Side-chain swaps in a minibinder against aminodeoxychorismate/anthranilate synthase component 2

The target, aminodeoxychorismate/anthranilate synthase component 2 from Pseudomonadota: MILLIDNYDSFVYNLARYVVELGFEMLVKRCDEISIEEIKALPISHLILSPGPGEPKSAGISMSCVSCFSGVMPILGVCLGHQAIAEAFGGEVIRAPKPVHGKSDVIFHKESGIFDGIPNPLTVGRYHSLVVSEQLPDCLEVIASNAEGLIMAIQHKQHPVIGVQFHPESILTQEGKKILQNFLSL

The starting binder, a helical protein of 63 residues: PTERERWIEEEIEFTEYELRSMRSNLAFFEDPKYASLKGPDHLDMIREDIARAEARKAELEAQ

In silico complex, binder last:
């Protein structure tokens, strides 16, 4: 069963829709309406941390989920969830040079892991004012960037913990459902 | 129009896009074929999201 932690995102059910269309059982819970102990008591195979407003510190249990479940199950963080992953491991989230509100961008990726079989370069949808700083903790590595060098995806070096700054669920994102399928295959 | 007025118009348009997406998802998960999400209140969660977006749109329109 796939647990989606909802940070009160307007598009969280676009992600849930993709998961269900890919044939997986999905549970959606608000970030402030479920505890770590409740998650441990459920048969969760994968954890998805949704986009949402604000900054990682205000994203309910998202950072705690990263700390508690890294190495236990695969974790995907989307936008705010990506930023929560970075901060949970000691990275820094900063203001983007140019905030974007529903715009396409082109990213260059590693062609492996969640990007296996994905076109490179890839067109993605961006909806954010914050980004992960290039000063990453040693346990994290960059797996995608845009032409300006902004980090667009990160991965833990040892555990299947992946963050994407872009929105796989957006109509602006090429192959978003396939990227999600790649994550769910972990 | 001023920068503020342009921003308000863009936010209204974006909120309308959000609402169209949420209403589409509500219809999708109401279908018995896909109504098997494990949350007992998932349709109510979508309805709450719609209500918040409708309230935000009304606030922007009142500006």
């Amino acid at each position: 069963m796939i647990l989606l932690i909802d940070n009160y995102d307007s598009f969280v059910y676009n992600l849930a829709r993709y998961v269900v269309e890919l044939g997986f059982e999905m549970l959606v819970k608000r970030c402030d309406e479920i505890s770590i102990e409740e998650i441990k008591a459920l048969p969760i195979s994968h954890l998805i941390l949704s986009p949402g407003p604000g900054e990682p510190k205000s994203a309910g249990i998202s950072m705690s989920c990263v700390s508690c479940f890294s190495g236990v199950m695969p974790i995907l963080g989307v936008c705010l969830g990506h930023q929560a992953i970075a901060e949970a491991f000691g990275g820094e989230v900063i203001r983007a040079p140019k905030p974007v509100h529903g715009k396409s961008d082109v990213i260059f990726h590693k062609e492996s892991g969640i990007f296996d079989g994905i076109p490179n370069p890839l067109t993605v949808g961006r909806y954010h004012s914050l980004v992960v700083s290039e000063q990453l903790p040693d346990c994290l590595e960059v797996i995608a960037s845009n032409a300006e060098g902004l980090i667009m995806a990160i991965q833990h070096k040892q555990h299947p913990v992946i963050g994407v700054q872009f929105h796989p669920e957006s109509i602006l994102t090429q192959e978003g459902k396939k990227i999600l399928q790649n994550f769910l295959s972990l | 129009p001023t920068e503020r007025e342009r921003w308000i118009e863009e936010e209204i348009e974006f909120t309308e896009y959000e609402l169209r997406s949420m209403r589409s998802n509500l219809a999708f998960f109401e279908d018995p074929k896909y109504a098997s999400l494990k949350g007992p209140d998932h349709l109510d969660m979508i309805r709450e999201d719609i209500a918040r977006a409708e309230a935000r749109k009304a606030e922007l329109e009142a500006q």

The site spanned a target helix carrying Y13, N14, A16, R17 and V20, a loop with S10 and F11, and a strand running from M26 to R30. The binder's first helix lay along the target's loop and helix, its second touched target V20, and its third reached target Y13 and R30. All structures and outcomes here were computed, with no measured affinities behind them. Each mutant was made from the working design, the best so far, and compared with it.

E18L+I46Y+D49H ranked far lower than the starting binder. Originally, binder E18 hydrogen-bonded to target S10, I46 rested against target Y13, and D49 formed a salt bridge with target R30. The mutant could not be placed reliably on the target, so there were no new contacts to explain the drop.

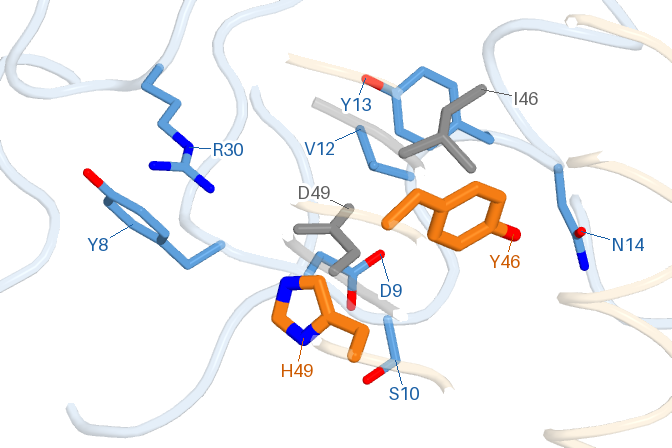
D49H and I46Y near target Y13 and R30, with old side chains in gray, new ones in orange and target residues in blue. Dashes in these pictures mark polar contacts in a single prediction; the text follows the consensus of the predictions, so the two can differ.

N25D+M45E was predicted to diminish binding. Binder D25 gained a salt bridge to target R17. However, M45 had lain against target Y13, V28 and R30, and the glutamate lost the V28 contact and the backbone hydrogen bond to R30. Although it hydrogen-bonded to target Y13, it sat near target D6 and E33, where repulsion may have outweighed the gains.

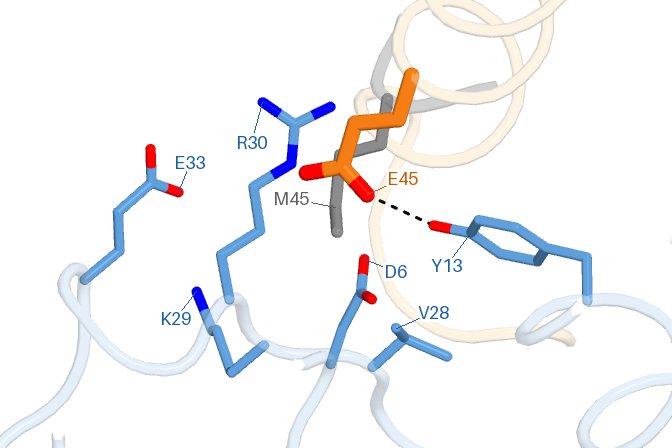
M45E among target D6, Y13, V28, R30 and E33.

E11F+E48M+D49E also scored below the starting binder. Position 11 lost its hydrogen bond to target H101, and position 48 its salt bridge to target R30, while binder E49 kept one. Binder M45 also lost its hold on target V28 and the R30 backbone. The two new hydrophobic side chains seemed to give up polar partners for little in return.

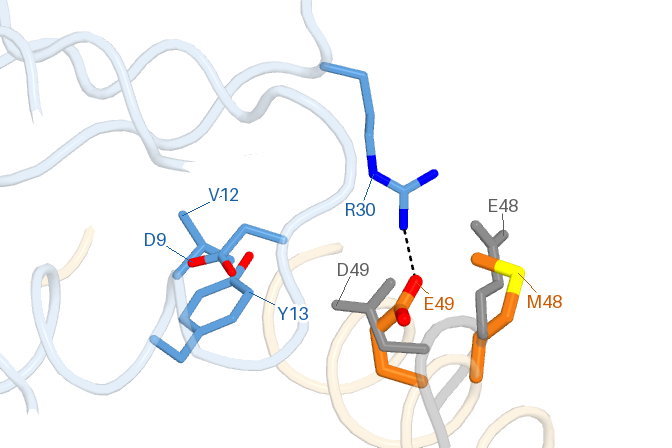
D49E and E48M near target Y13 and R30.

L37E+K38G+I46L was predicted to be harmful. Binder G38 made backbone hydrogen bonds with target M26 and V28, and L46 still touched target Y13, though M45 no longer did. Binder E37 put a charge against the nonpolar target V20, a plausible cost that these combined swaps could not isolate.

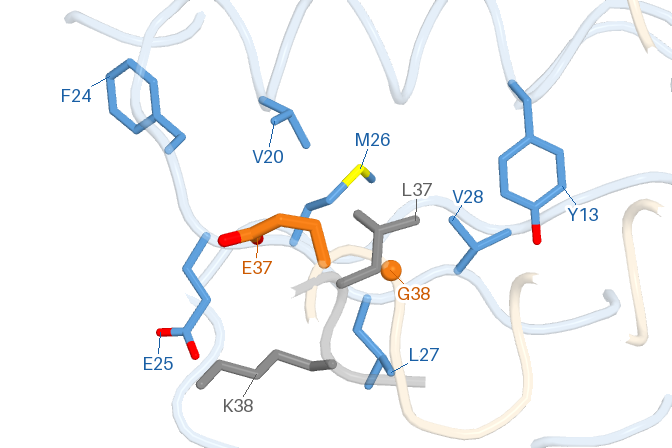
L37E and K38G beside target V20, M26 and V28.

F28Y+K38H ranked higher and became the working design. Binder Y28 kept the ring's contacts with target R17 and V20, though not E21. H38 settled against target M26, which the lysine had only grazed. Elsewhere, binder F29 shifted from target Y13 to M26, and D49 gained a hydrogen bond to target Y13. Better coverage of M26 may have helped, but neither swap was tested alone.

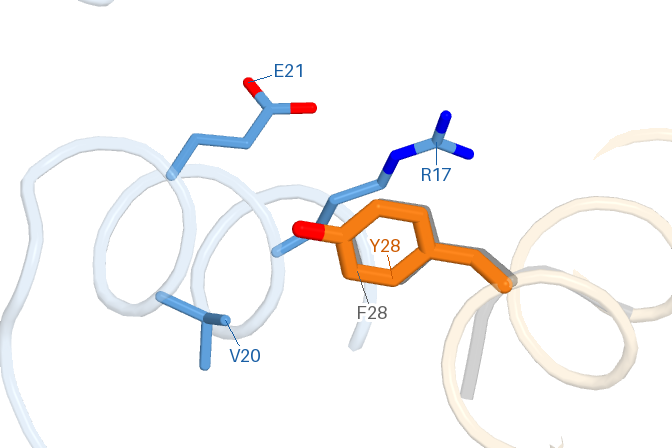
F28Y beside target R17, V20 and E21.

N25D+Y34E scored below this new working design. Binder D25 again formed a salt bridge with target R17, while E34 nearly lost the contact that the tyrosine had made with target V20. Uncovering that valine may have been costly, though the aspartate, common to this mutant and N25D+M45E, could also have contributed.

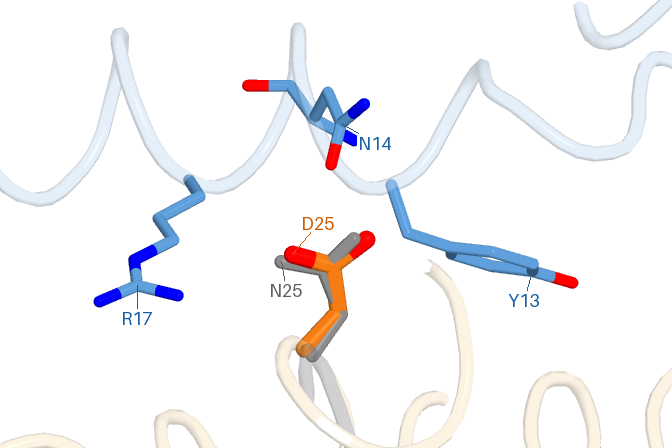
N25D with target Y13, N14 and R17.

Y17H+M22L+L37M was predicted to boost binding, and all three swaps were carried forward. Binder H17 still touched target F11, and L22 still touched target S10 and Y13. The clearest change was at position 37, where methionine kept leucine's contacts with target V20 and E25 and its backbone hydrogen bond to M26, while also reaching G23 and F24. A longer, flexible side chain may fit this edge better, although the credit belonged to the three swaps together.

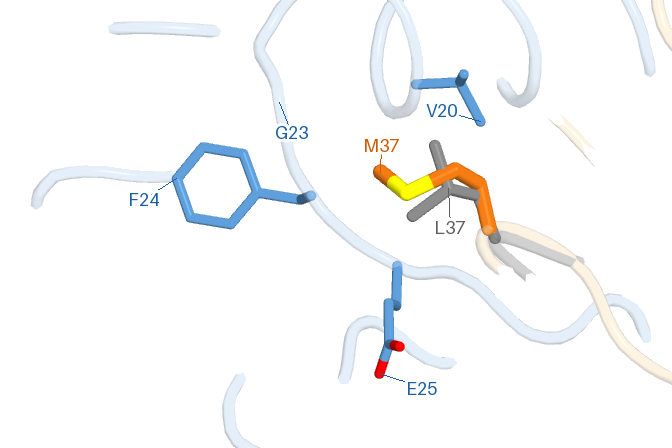
L37M against target V20, G23, F24 and E25.

E18F+M37R ranked far lower. Binder F18 touched target S10 and F11 but could not hydrogen-bond to the serine, and binder F14 lost its contact with target F11. Binder R37 hydrogen-bonded to the backbone of target G23 but gave up methionine's packing on G23, F24 and E25. Both ends of the interface appeared to suffer.

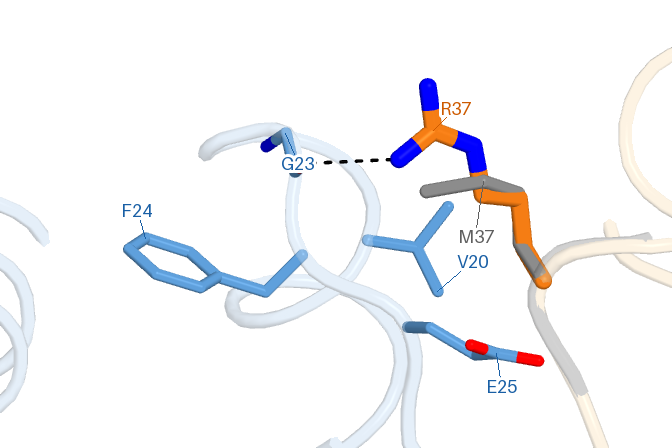
M37R near target V20, G23, F24 and E25.

F29I+M37Y+E48R was predicted to diminish binding sharply. Binder F29 had covered target A16, R17, V20 and M26, whereas the shorter, branched isoleucine held none of them steadily. Binder Y37 no longer reached target G23 or F24. Reversing the charge at position 48 also removed its salt bridge to target R30, so each swap gave something up.

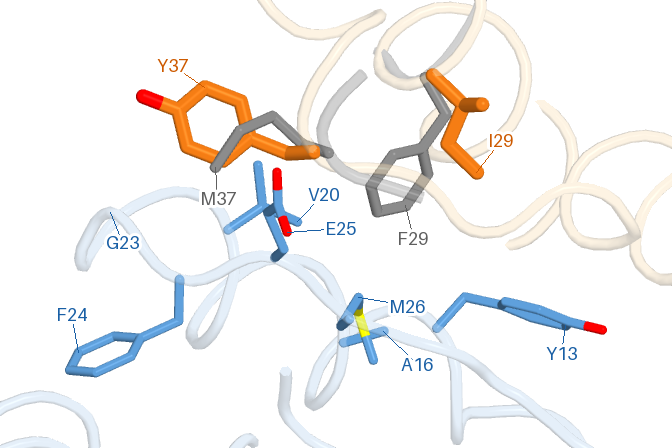
M37Y and F29I near target A16, V20, E25 and M26.

H42V+M45E scored far below the working design. Binder H42 had spanned target Y13, M26 and V28, but valine reached only Y13. Binder E45 only brushed the strand where methionine had packed on target V28, K29 and R30 and made a backbone hydrogen bond. Loosening these neighboring contacts together probably accounted for the large drop.

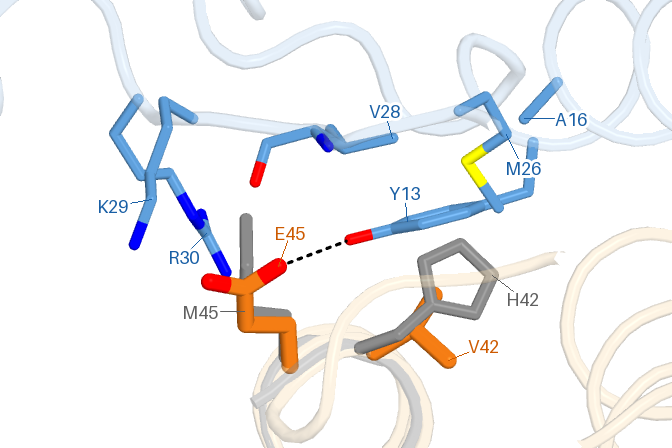
M45E and H42V facing target Y13, M26, V28 and R30.

S21E+M37R was predicted to be harmful. Like the serine, binder E21 touched target F11 and hydrogen-bonded to target N14. Binder R37 again traded methionine's broad packing for a hydrogen bond to the target G23 backbone. That made the arginine the more visible suspect, although the added charge at position 21 could have mattered too.

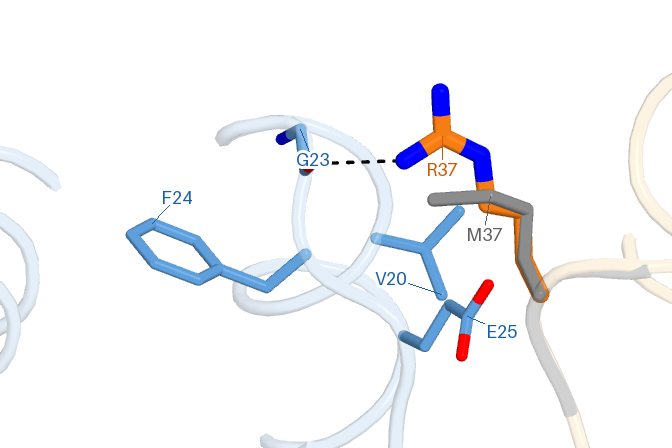
M37R with target V20, G23, F24 and E25.

S21N+H42N ranked lower. Binder N21 preserved the serine's contacts. Binder N42 gained hydrogen bonds with target Y13 and V28 but lost the histidine's packing on M26, and binder L22 slipped off target Y13. The added hydrogen bonds apparently did not repay the lost packing.

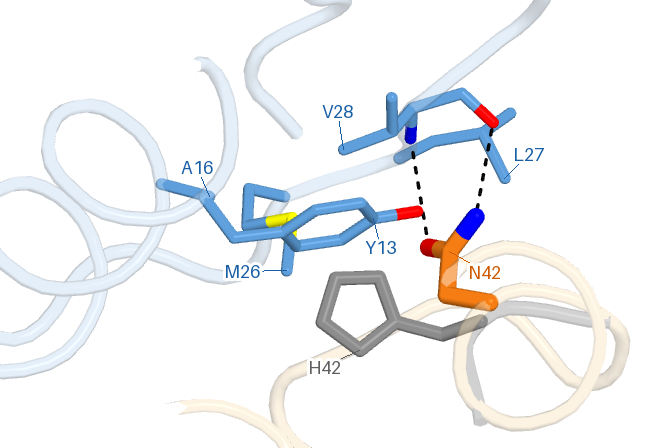
H42N beside target Y13, M26 and V28.

F14V+E18L+D41N scored far below the working design. Binder V14 did not hold target F11 as the phenylalanine had, and L18 kept its packing but lost the hydrogen bond to target S10. Binder position 41, which had only skimmed target K29, now made no lasting contact. A weaker grip on the target's S10 and F11 loop was a likely cause.

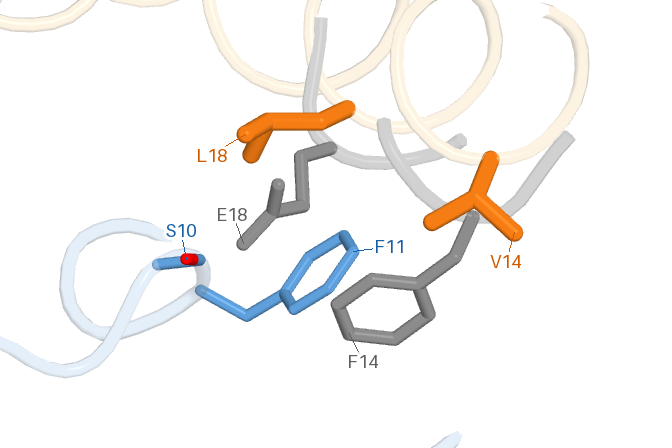
E18L and F14V at target S10 and F11.

E18A+D41N was predicted to be harmless, ranking about level with the working design, which was retained. Binder A18 touched only target F11, and N41 again had no steady partner. The hydrogen bond to target S10 therefore seemed dispensable. The result also suggested that the previous drop came from F14V, E18L or both, rather than from D41N.

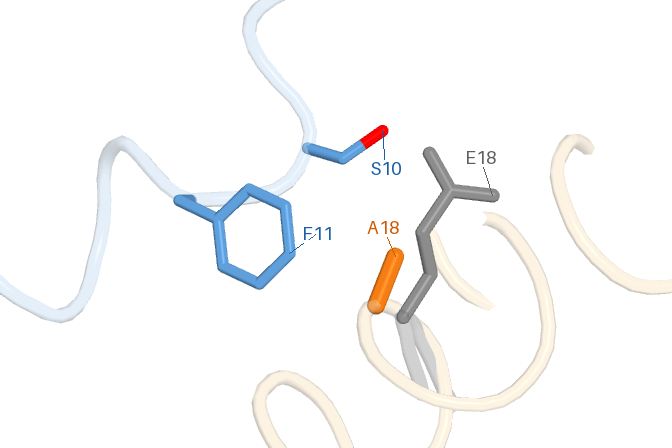
E18A next to target S10 and F11.

N25Y+H42W was predicted to be very harmful. Binder W42 added target A16 to the histidine's contacts, but Y25 lost the hydrogen bond to target N14. Further along the binder's first helix, F14 and H17 both let go of target F11, and E18 lost its hydrogen bond to target S10. The two larger rings may have pushed that helix out of place.

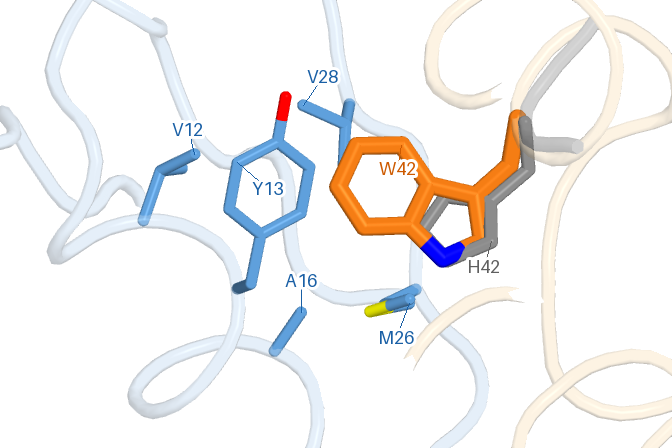
H42W among target Y13, A16, M26 and V28.

E18Y+Y34R ranked lower. Binder Y18 touched target S10 but no longer F11, and R34 made only glancing contact with target V20. As with Y34E, a charged replacement failed to cover the valine, though position 18 may have shared the cost.

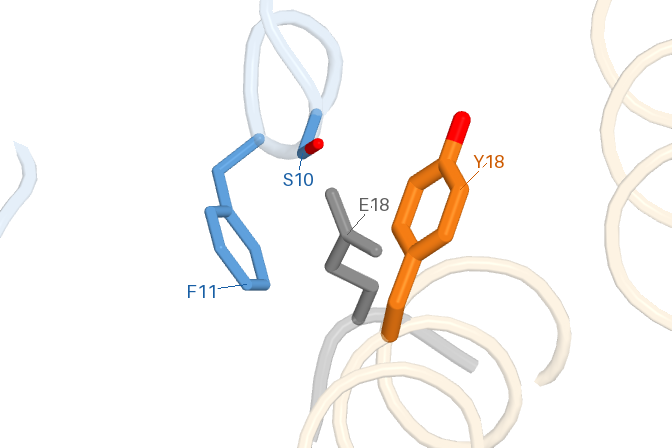
E18Y near target S10 and F11.

E18R+F29I+H38Y scored far below the working design. Binder R18 kept its packing and hydrogen-bonded to the target S10 backbone. Binder Y38 touched target V20, whereas H38 by now only grazed target M26. Binder I29 again had no steady contact, and Y28 lost target V20. Both mutants carrying F29I fell steeply, pointing to the phenylalanine's importance without isolating it.

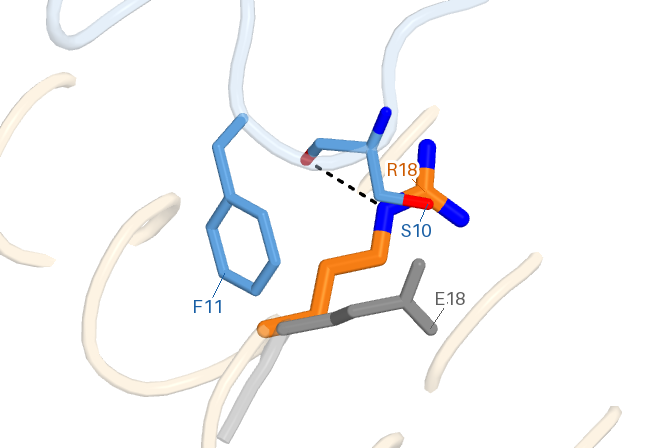
E18R beside target S10 and F11.

The best design overall was thus F28Y+K38H+Y17H+M22L+L37M, which ranked higher than the start and had a confidently predicted interface.

Its sequence: PTERERWIEEEIEFTEHELRSLRSNLAYFEDPKYASMHGPDHLDMIREDIARAEARKAELEAQ

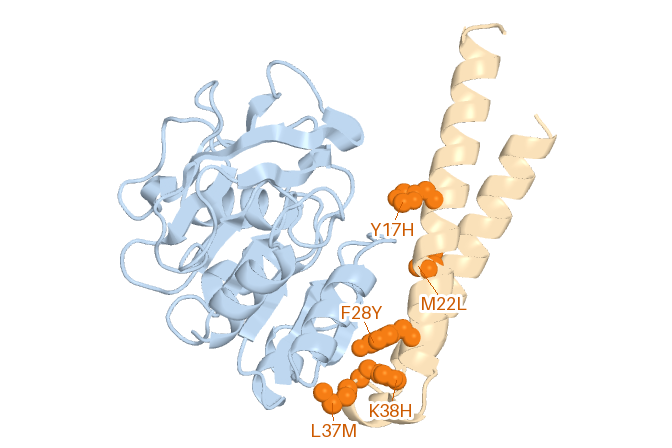
The final complex, with the target in pale blue, the binder in pale orange and side chains changed from the start as orange spheres.

Because every mutant combined swaps, the preferences at single positions remained inferences. The predictions favored broad coverage of target A16, V20 and M26, using aromatic rings at binder positions 28, 29 and 34 and methionine at 37. Along the target strand, they favored histidine at binder position 42, methionine at 45, and acidic residues at 48 and 49 facing target R30. On the binder's first helix, they favored phenylalanine at 14 against target F11, with serine at 21 and asparagine at 25 hydrogen-bonding to target N14. Binder position 18 tolerated glutamate or alanine.

The predictions argued against bulky replacements at binder position 18, charges at 34, 37 or 45, smaller side chains at 14, 29 or 42, and enlarging 25 and 42 together. New hydrogen bonds and salt bridges repeatedly failed to rescue mutants that had lost nonpolar packing.